The target is a DUF5615 domain-containing protein.

Target sequence, whose residues carry no prefix below: MLRLLLDECLSPTLVARAQARGVDATHVRFLGKAGYQDYNLIDIILAGEYCFVTNNARDFLKLFAEVEWHDGLVIILPQTRLAEQIVLFEAALDFVGGLDHTINRVVEVHSATDIRLSNLPPDELR

Starting antibody Fv, with heavy (H:) and light (L:) chains each numbered sequentially: VH: QVQLVQSGAEVKKPGASVKVSCKAFGYTSLRYKIHWVRQAPGQGLEWVGWILMLVPFTNYAQKFQGRVTMTRDTSISTAYMELSRLRSDDTAVYYCARQELKKRRFDIWGQGTMVTVSS VL: DIQMTQSPSSVSASVGDRVTIACRASESVLNVLNWYQQRPGKAPQLLIYAASKLKSGVPSRFSGSGSGTDFTLTINSLQPEDFATYYCQQNTRVPTTFGGGTKLEIK

Predicted starting complex, target first:
């Protein structure tokens, strides 16, 4: 079952949208009450075996490139208001739902109709 | 050299609880999970659950939900597994094993702790 | 849960023999398939990870192959210390699951 963790840059209200599609989802805001703010987010992502959803391509592409195995990275590239963010996120959910797995994959959402799939680390598929 | 050292054998009666420890030596990072895996006499390997040493996240096999509690004490690099309401079919060797966060393999195993449940 | 099926459950072989052990997953585990060796009375030890990669210090007579659902462990020129039980493990999805084991016995 796909497990999503949404980065702070995304609205926490998106969690309900994922759950309506049978996707186990949470948001980094909901992890902070357990003291997780004292630790690197990448360690939390890996430990929880989450597919991570973010707007921050630069930082997370670098971090995930150094990981042997991860459960996927979804990047919503446009920085938008909530209404459009919902549209892009639901397009991402539809795209990811069509995949047989998310392991070592990056899904880049350029628009609701332009979603690109790649491998990270590059040149290795496990 | 990294090693995991477990507490000694336990003999328990049905209905009791047991708490097994797993202490890490030679590794200062907390960026790993401790998995617990049991093996009944003459049987295969059965996953019980894991605890993250960095932050006490846990994940338990459904079979053990409600009966197992995993904890850790980072000041002494030790993980614990407590199993309650013991029955005779909980008799097994209980192993701890390390998985580094960036890896998907159990690269270091403890020596095992025999837990015998008999009336 | 992903079911891991090993075959055979046991095999008798002589020193110097070539032995092959099969492991099948009920659904794709990609390459996240590990092999462990367990000598009598000892803890399991990692032998092969990512289907085909030998852990440091493991003799080259051991090899692993396969992807997706079908995997094999091969031991070329069996040595006395290789008589043990071998387990495959998928660690692609929670819960991680093990095959039932293959006991390799001296003939």
């Amino acid at each position: 079952m796909l497990r999503l963790l949404l980065d702070e840059c995304l609205s926490p209200t998106l969690v309900a949208r994922a759950q309506a599609r049978g996707v186990d989802a949470t948001h980094v805001r909901f992890l902070g009450k357990a003291g997780y703010q004292d630790y690197n987010l990448i360690d939390i992502i890996l430990a929880g075996e989450y597919c991570f959803v973010t707007n921050n391509a630069r930082d997370f592409l670098k971090l995930f490139a150094e990981v042997e195995w991860h459960d996927g990275l979804v990047i919503i590239l446009p920085q938008t208001r909530l209404a459009e963010q919902i549209v892009l996120f639901e397009a991402a959910l539809d795209f990811v739902g069509g995949l047989d797995h998310t392991i070592n994959r990056v899904v880049e959402v350029h628009s609701a109709t332009d979603i690109r799939l790649s491998n990270l680390p590059p040149d290795e598929l496990r | 050299q990294v090693q995991l050292v477990q507490s000694g054998a336990e003999v328990k009666k049905p209905g009791a609880s047991v708490k097994v420890s797993c202490k890490a030596f030679g590794y200062t990072s907390l960026r790993y999970k401790i998995h617990w895996v049991r093996q009944a006499p003459g049987q295969g390997l059965e996953w019980v659950g894991w605890i993250l040493m960095l932050v006490p996240f846990t994940n338990y096999a459904q079979k053990f939900q409600g009966r197992v509690t995993m904890t850790r004490d980072t000041s002494i690099s030790t993980a614990y597994m407590e199993l309650s309401r013991l029955r005779s079919d909980d008799t097994a060797v209980y192993y701890c094993a390390r998985q580094e966060l960036k890896k998907r393999r159990f690269d270091i195993w403890g020596q095992g702790t025999m837990v015998t449940v008999s009336s | 849960d992903i079911q891991m099926t090993q075959s055979p459950s046991s095999v008798s072989a002589s020193v110097g023999d070539r032995v092959t052990i099969a492991c099948r997953a009920s659904e794709s585990v990609l390459n996240v398939l590990n092999w462990y060796q367990q000598r009598p009375g000892k803890a399991p030890q990692l032998l092969i990870y990512a289907a085909s990669k030998l852990k440091s210090g493991v003799p080259s007579r051991f090899s692993g192959s396969g992807s997706g659902t079908d995997f094999t462990l091969t031991i070329n020129s069996l040595q006395p210390e290789d008589f043990a039980t071998y387990y495959c493990q998928q660690n692609t999805r929670v819960p991680t699951t093990f095959g039932g084991g293959t006991k390799l016995e001296i003939k």

All structures and binding effects here are computed, not measured, and may be mistaken.

Trial 1 changes H:arginine 105 to histidine, and the predicted effect is detrimental. In CDR-H3, H:Arg105 forms a salt bridge with the target's Glu68. The shorter, mostly neutral histidine probably cannot replace it, though the variant's placement is uncertain. The starting design stays.

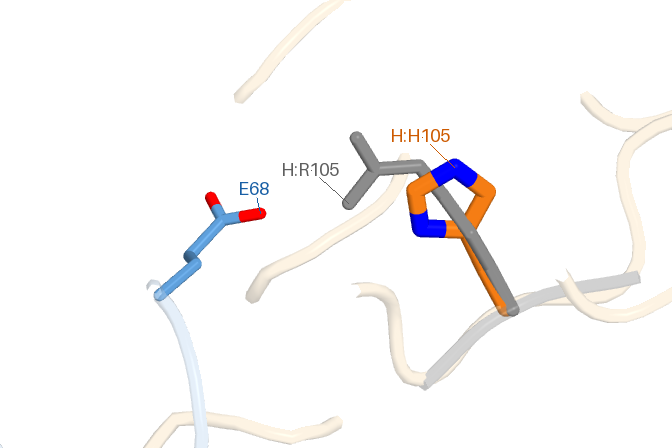
H:arginine 105 to histidine beside Glu68, with the old side chain gray, the new one orange and the target blue. Each close-up shows one of several predicted models, with close polar atoms joined by dashes; the text follows the consensus of the predictions, so the two can differ.

In trial 2, changing H:leucine 101 to tyrosine decreases predicted affinity. This CDR-H3 leucine rests against Asp43, Leu46 and Ala47 on a target helix. An aromatic ring may be too bulky there, but no reliable structure is available to confirm it.

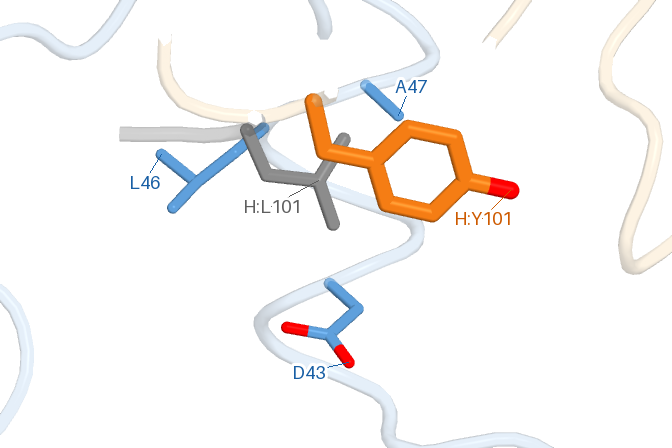
H:leucine 101 to tyrosine, with target Asp43, Leu46 and Ala47.

With H:arginine 104 to valine, in trial 3, the interface is expected to bind worse. H:Arg104, also in CDR-H3, lies against Trp69 and pairs with Asp71. Valine has neither its reach nor its charge, a plausible cause, although the new contacts cannot be modelled with confidence.

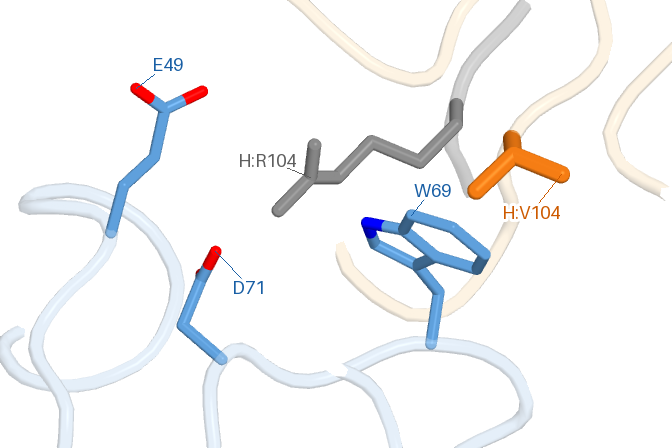
H:arginine 104 to valine, with target Glu49, Trp69 and Asp71.

Trial 4, L:valine 94 to aspartate, is predicted to outperform the starting design. The CDR-L3 valine only grazes Glu49. Aspartate puts a negative charge near that acid, while H:Lys33 loses its salt bridge to Glu49 and H:Leu52 comes off Ala47. These contacts do not explain the gain. The mutation is carried forward.

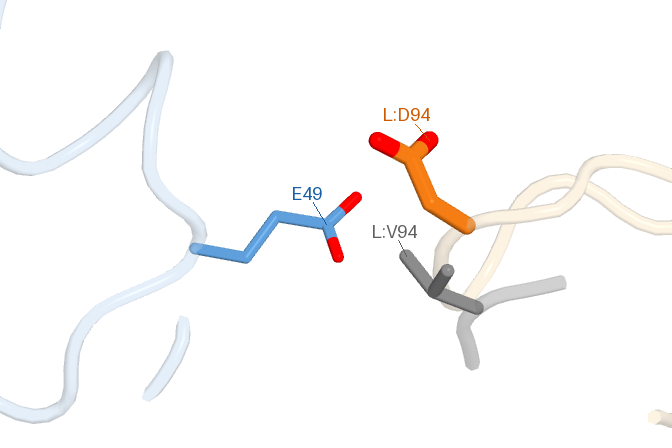
L:valine 94 to aspartate, with target Glu49.

Trial 5 changes H:tryptophan 50 to valine, and the computed effect is strongly detrimental. This CDR-H2 tryptophan makes only marginal contact with Ala47, and the variant has no dependable bound structure. The large ring may support the surrounding antibody loops, a role that target contacts would not reveal.

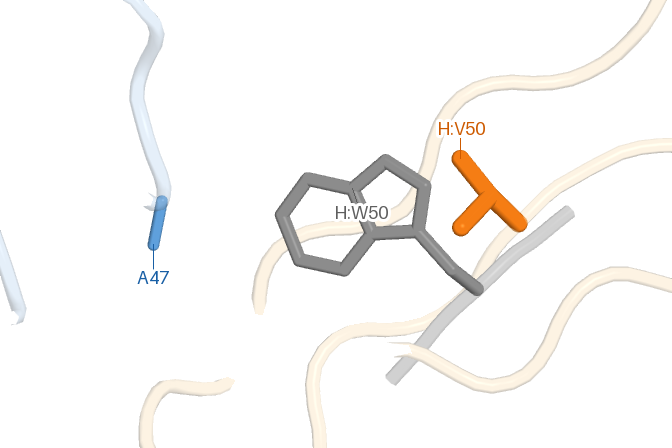
H:tryptophan 50 to valine, with target Ala47.

In trial 6, changing L:asparagine 31 to lysine greatly increases predicted affinity. The CDR-L1 asparagine merely brushes Trp69, Glu124 and Arg126, whereas lysine settles against Trp69, whose ring suits a long, positive side chain. Elsewhere, H:Lys33 gains a hydrogen bond to the Ala47 backbone, H:Leu52 returns to Ala47 and H:Arg104 meets Glu49, so the benefit may be spread across the interface. This variant, which retains L:Asp94, becomes the best design so far.

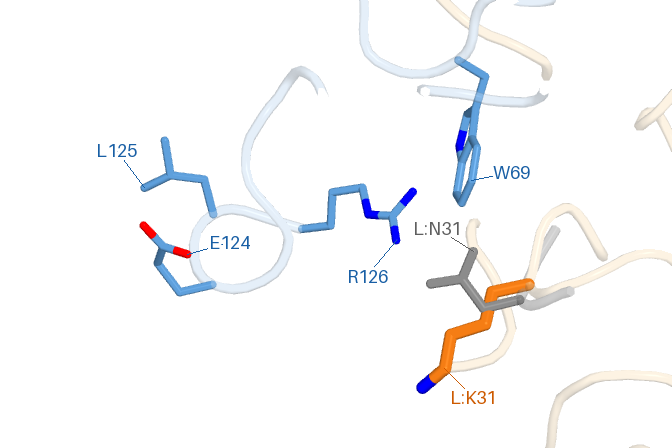
L:asparagine 31 to lysine, with target Trp69, Glu124, Leu125 and Arg126.

With H:lysine 33 to valine, in trial 7, the modelled interface binds far worse. From CDR-H1, the lysine contacts Ala47, hydrogen bonds to its backbone and, in the best design so far, again pairs with Glu49. Valine hardly reaches Ala47 and can make neither polar interaction, which likely accounts for the drop. H:Leu52 also replaces H:Leu54 against Asp43, and H:Arg104 leaves Glu49.

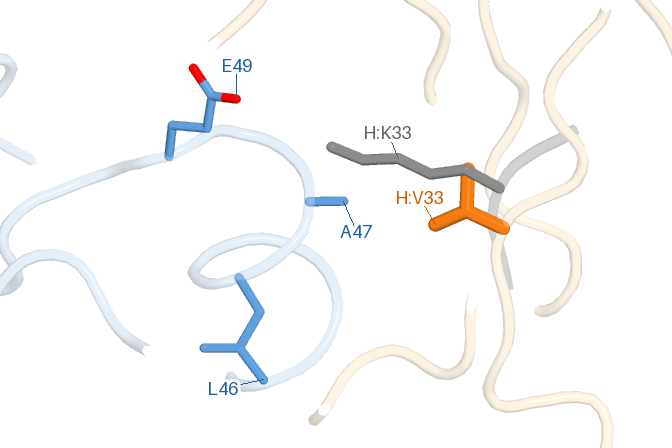
H:lysine 33 to valine, with target Leu46, Ala47 and Glu49.

Trial 8, H:arginine 104 to leucine, is predicted to perform far worse than the best design so far. Leucine keeps the contact with Trp69 but gives up both the Asp71 salt bridge and the packing against Glu49. Together with the valine result, this suggests that a hydrophobic side chain is not enough beside these acids.

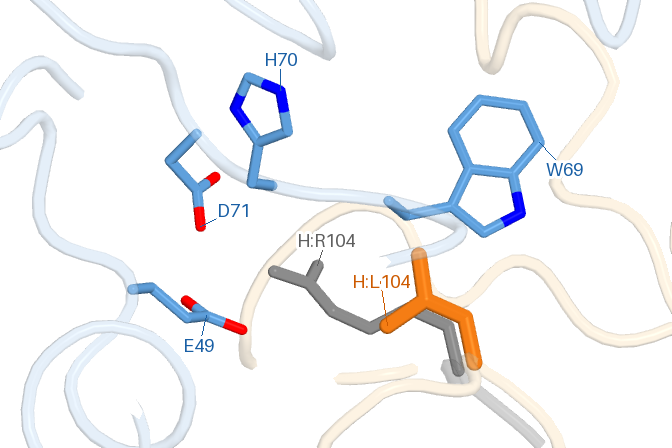
H:arginine 104 to leucine, with target Glu49, Trp69, His70 and Asp71.

Trial 9 changes L:leucine 30 to phenylalanine, and the predicted effect is unfavorable. The CDR-L1 ring retains leucine's contacts with His101 and Ile103 and adds Trp69. However, H:Arg31 and H:Leu54 lose their packing against Asp43, and H:Lys33 loses its hydrogen bond to Ala47. The extra bulk may shift the heavy chain on the target helix.

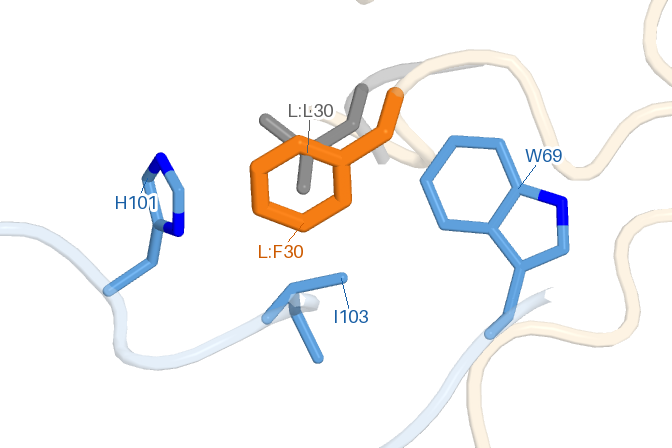
L:leucine 30 to phenylalanine, with target Trp69, His101 and Ile103.

In trial 10, changing L:valine 32 to aspartate sharply decreases computed affinity. Both side chains sit against Trp69 from CDR-L1, but a carboxylate probably pays heavily for shedding water beside the ring. L:Leu30 gains contact with Trp69 and L:Arg93 with the target's Met1, without making up the loss, and H:Leu52 leaves Ala47.

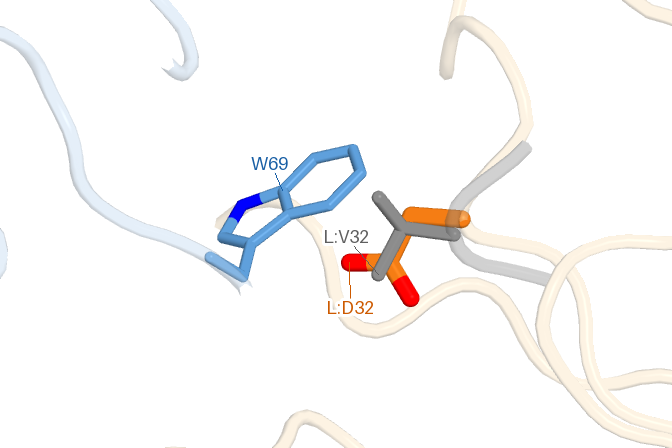
L:valine 32 to aspartate, with target Trp69.

With H:arginine 104 to lysine, in trial 11, the interface is expected to bind about as well as before. Lysine stays against Trp69 and forms a salt bridge with Glu49 in place of Asp71, while H:Lys102 gains a backbone-to-backbone hydrogen bond with Trp69. Set beside valine and leucine, this suggests that positive charge matters more than which acid it meets. Arginine is retained.

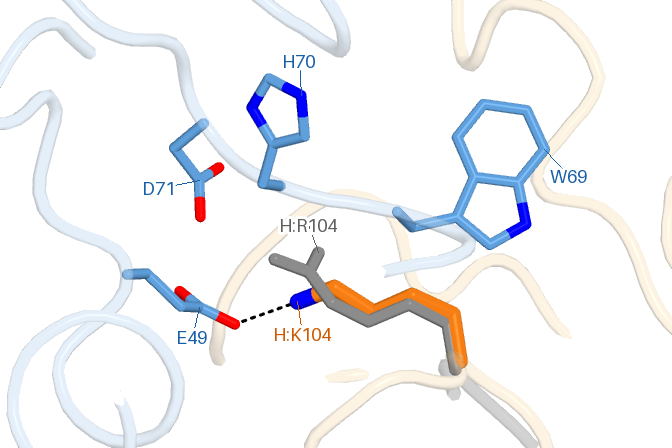
H:arginine 104 to lysine, with target Glu49, Trp69, His70 and Asp71.

Trial 12, H:arginine 31 to serine, is predicted to perform on par with the best design so far. The CDR-H1 arginine lies along Asp43 and forms a salt bridge with it. Serine offers that acid a hydrogen bond, which appears sufficient, even though H:Arg104 loses contact with Glu49. The mutation is not kept.

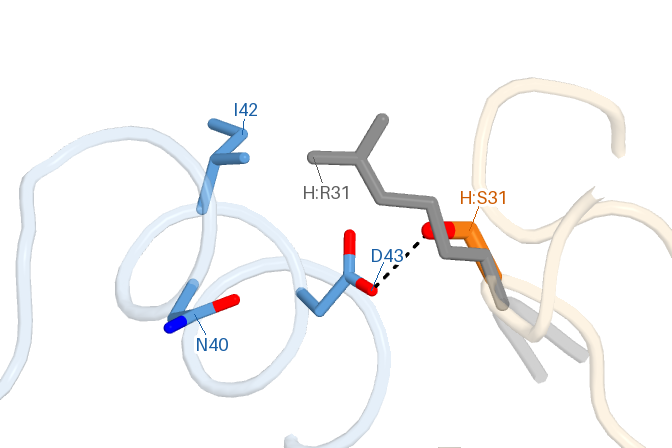
H:arginine 31 to serine, with target Asn40, Ile42 and Asp43.

Trial 13 changes H:leucine 52 to alanine, and the computed effect is beneficial. The CDR-H2 leucine presses on Ala47, which alanine scarcely reaches. Further along the loop, H:Val55 gains Asp43 and H:Pro56 gains Tyr36 and Tyr39. The smaller residue may let the loop seat better, outweighing the lost packing of H:Trp50 on Ala47, H:Leu101 on Asp43 and H:Arg104 on Glu49. This becomes the best design so far.

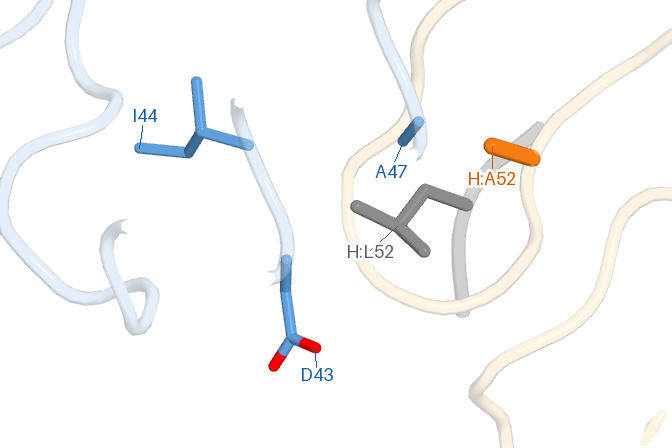
H:leucine 52 to alanine, with target Asp43, Ile44 and Ala47.

In trial 14, changing H:leucine 54 to aspartate leaves predicted affinity about the same. This CDR-H2 position still contacts Asp43, now with like charges close together. H:Leu101 regains Asp43 and H:Val55 loses Tyr36. The contacts do not show why the repulsion is tolerated. Leucine stays.

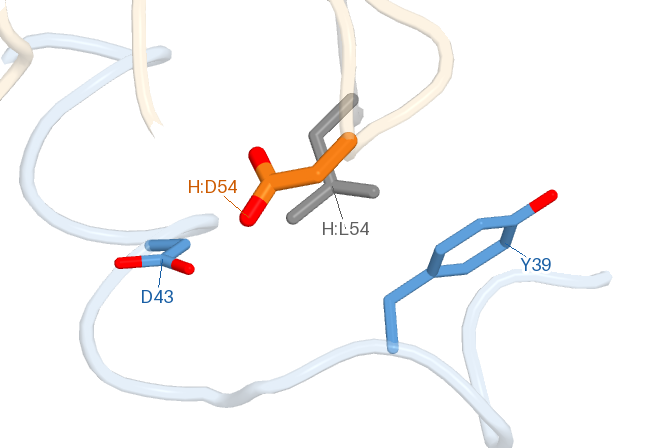
H:leucine 54 to aspartate, with target Tyr39 and Asp43.

With H:leucine 101 to arginine, in trial 15, the modelled interface binds far worse. Arginine keeps Leu46 and forms a salt bridge with Asp43, and H:Arg104 gains one with Glu49. But both this position and H:Lys33 lose their packing against Ala47, H:Arg31 loses its packing against Asp43, and the backbone hydrogen bond between H:Lys102 and Glu68 disappears. As with tyrosine, a larger, more polar residue seems to fit poorly.

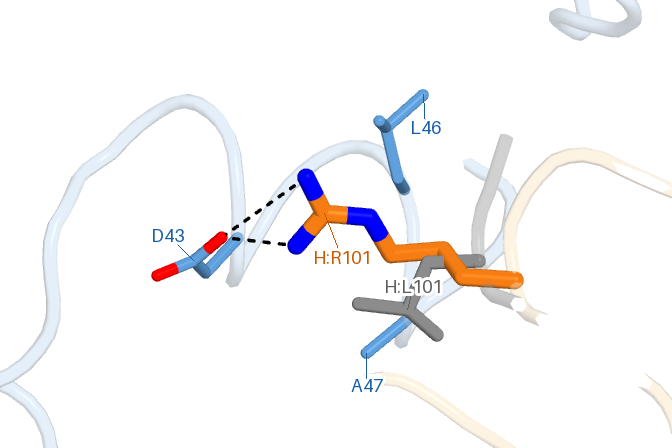
H:leucine 101 to arginine, with target Asp43, Leu46 and Ala47.

The best design overall comes from trial 13 and combines L:valine 94 to aspartate, L:asparagine 31 to lysine and H:leucine 52 to alanine. It is predicted to bind far better than the start, with a confidently modelled interface.

Final sequence: VH: QVQLVQSGAEVKKPGASVKVSCKAFGYTSLRYKIHWVRQAPGQGLEWVGWIAMLVPFTNYAQKFQGRVTMTRDTSISTAYMELSRLRSDDTAVYYCARQELKKRRFDIWGQGTMVTVSS VL: DIQMTQSPSSVSASVGDRVTIACRASESVLKVLNWYQQRPGKAPQLLIYAASKLKSGVPSRFSGSGSGTDFTLTINSLQPEDFATYYCQQNTRDPTTFGGGTKLEIK

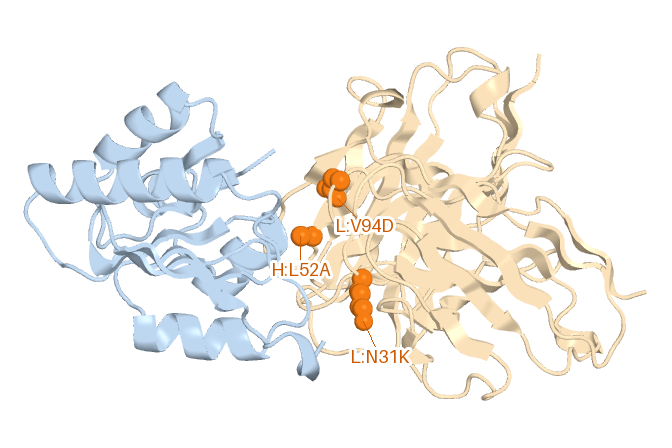
The final complex, with the target pale blue, the binder pale orange and side chains that differ from the start as orange spheres.

Against this target, the predictions favor long, positive side chains facing the loop acids: H:Lys33 at Glu49, H:Arg105 at Glu68, and arginine or lysine at H:104 near Asp71 and Glu49. Asp43 is less demanding, accepting either arginine or serine at H:31. They also favor aliphatic packing, with H:Leu101 on Leu46 and Ala47, L:Val32 on Trp69, and L:Leu30 on His101 and Ile103.

Alanine is preferred to leucine at H:52, with H:Val55, H:Pro56 and H:Phe57 covering the patch around Tyr36, while the H:Lys102 backbone bonds to Glu68 and Trp69. Lysine is favored at L:31, although its Trp69 contact is not evident in the final model, and so is aspartate at L:94, for unclear reasons. The predictions argue against hydrophobic replacements at H:33 or H:104, larger residues at H:101 or L:30, an acid at L:32, and shrinking H:Trp50, however slight its contact with the target looks.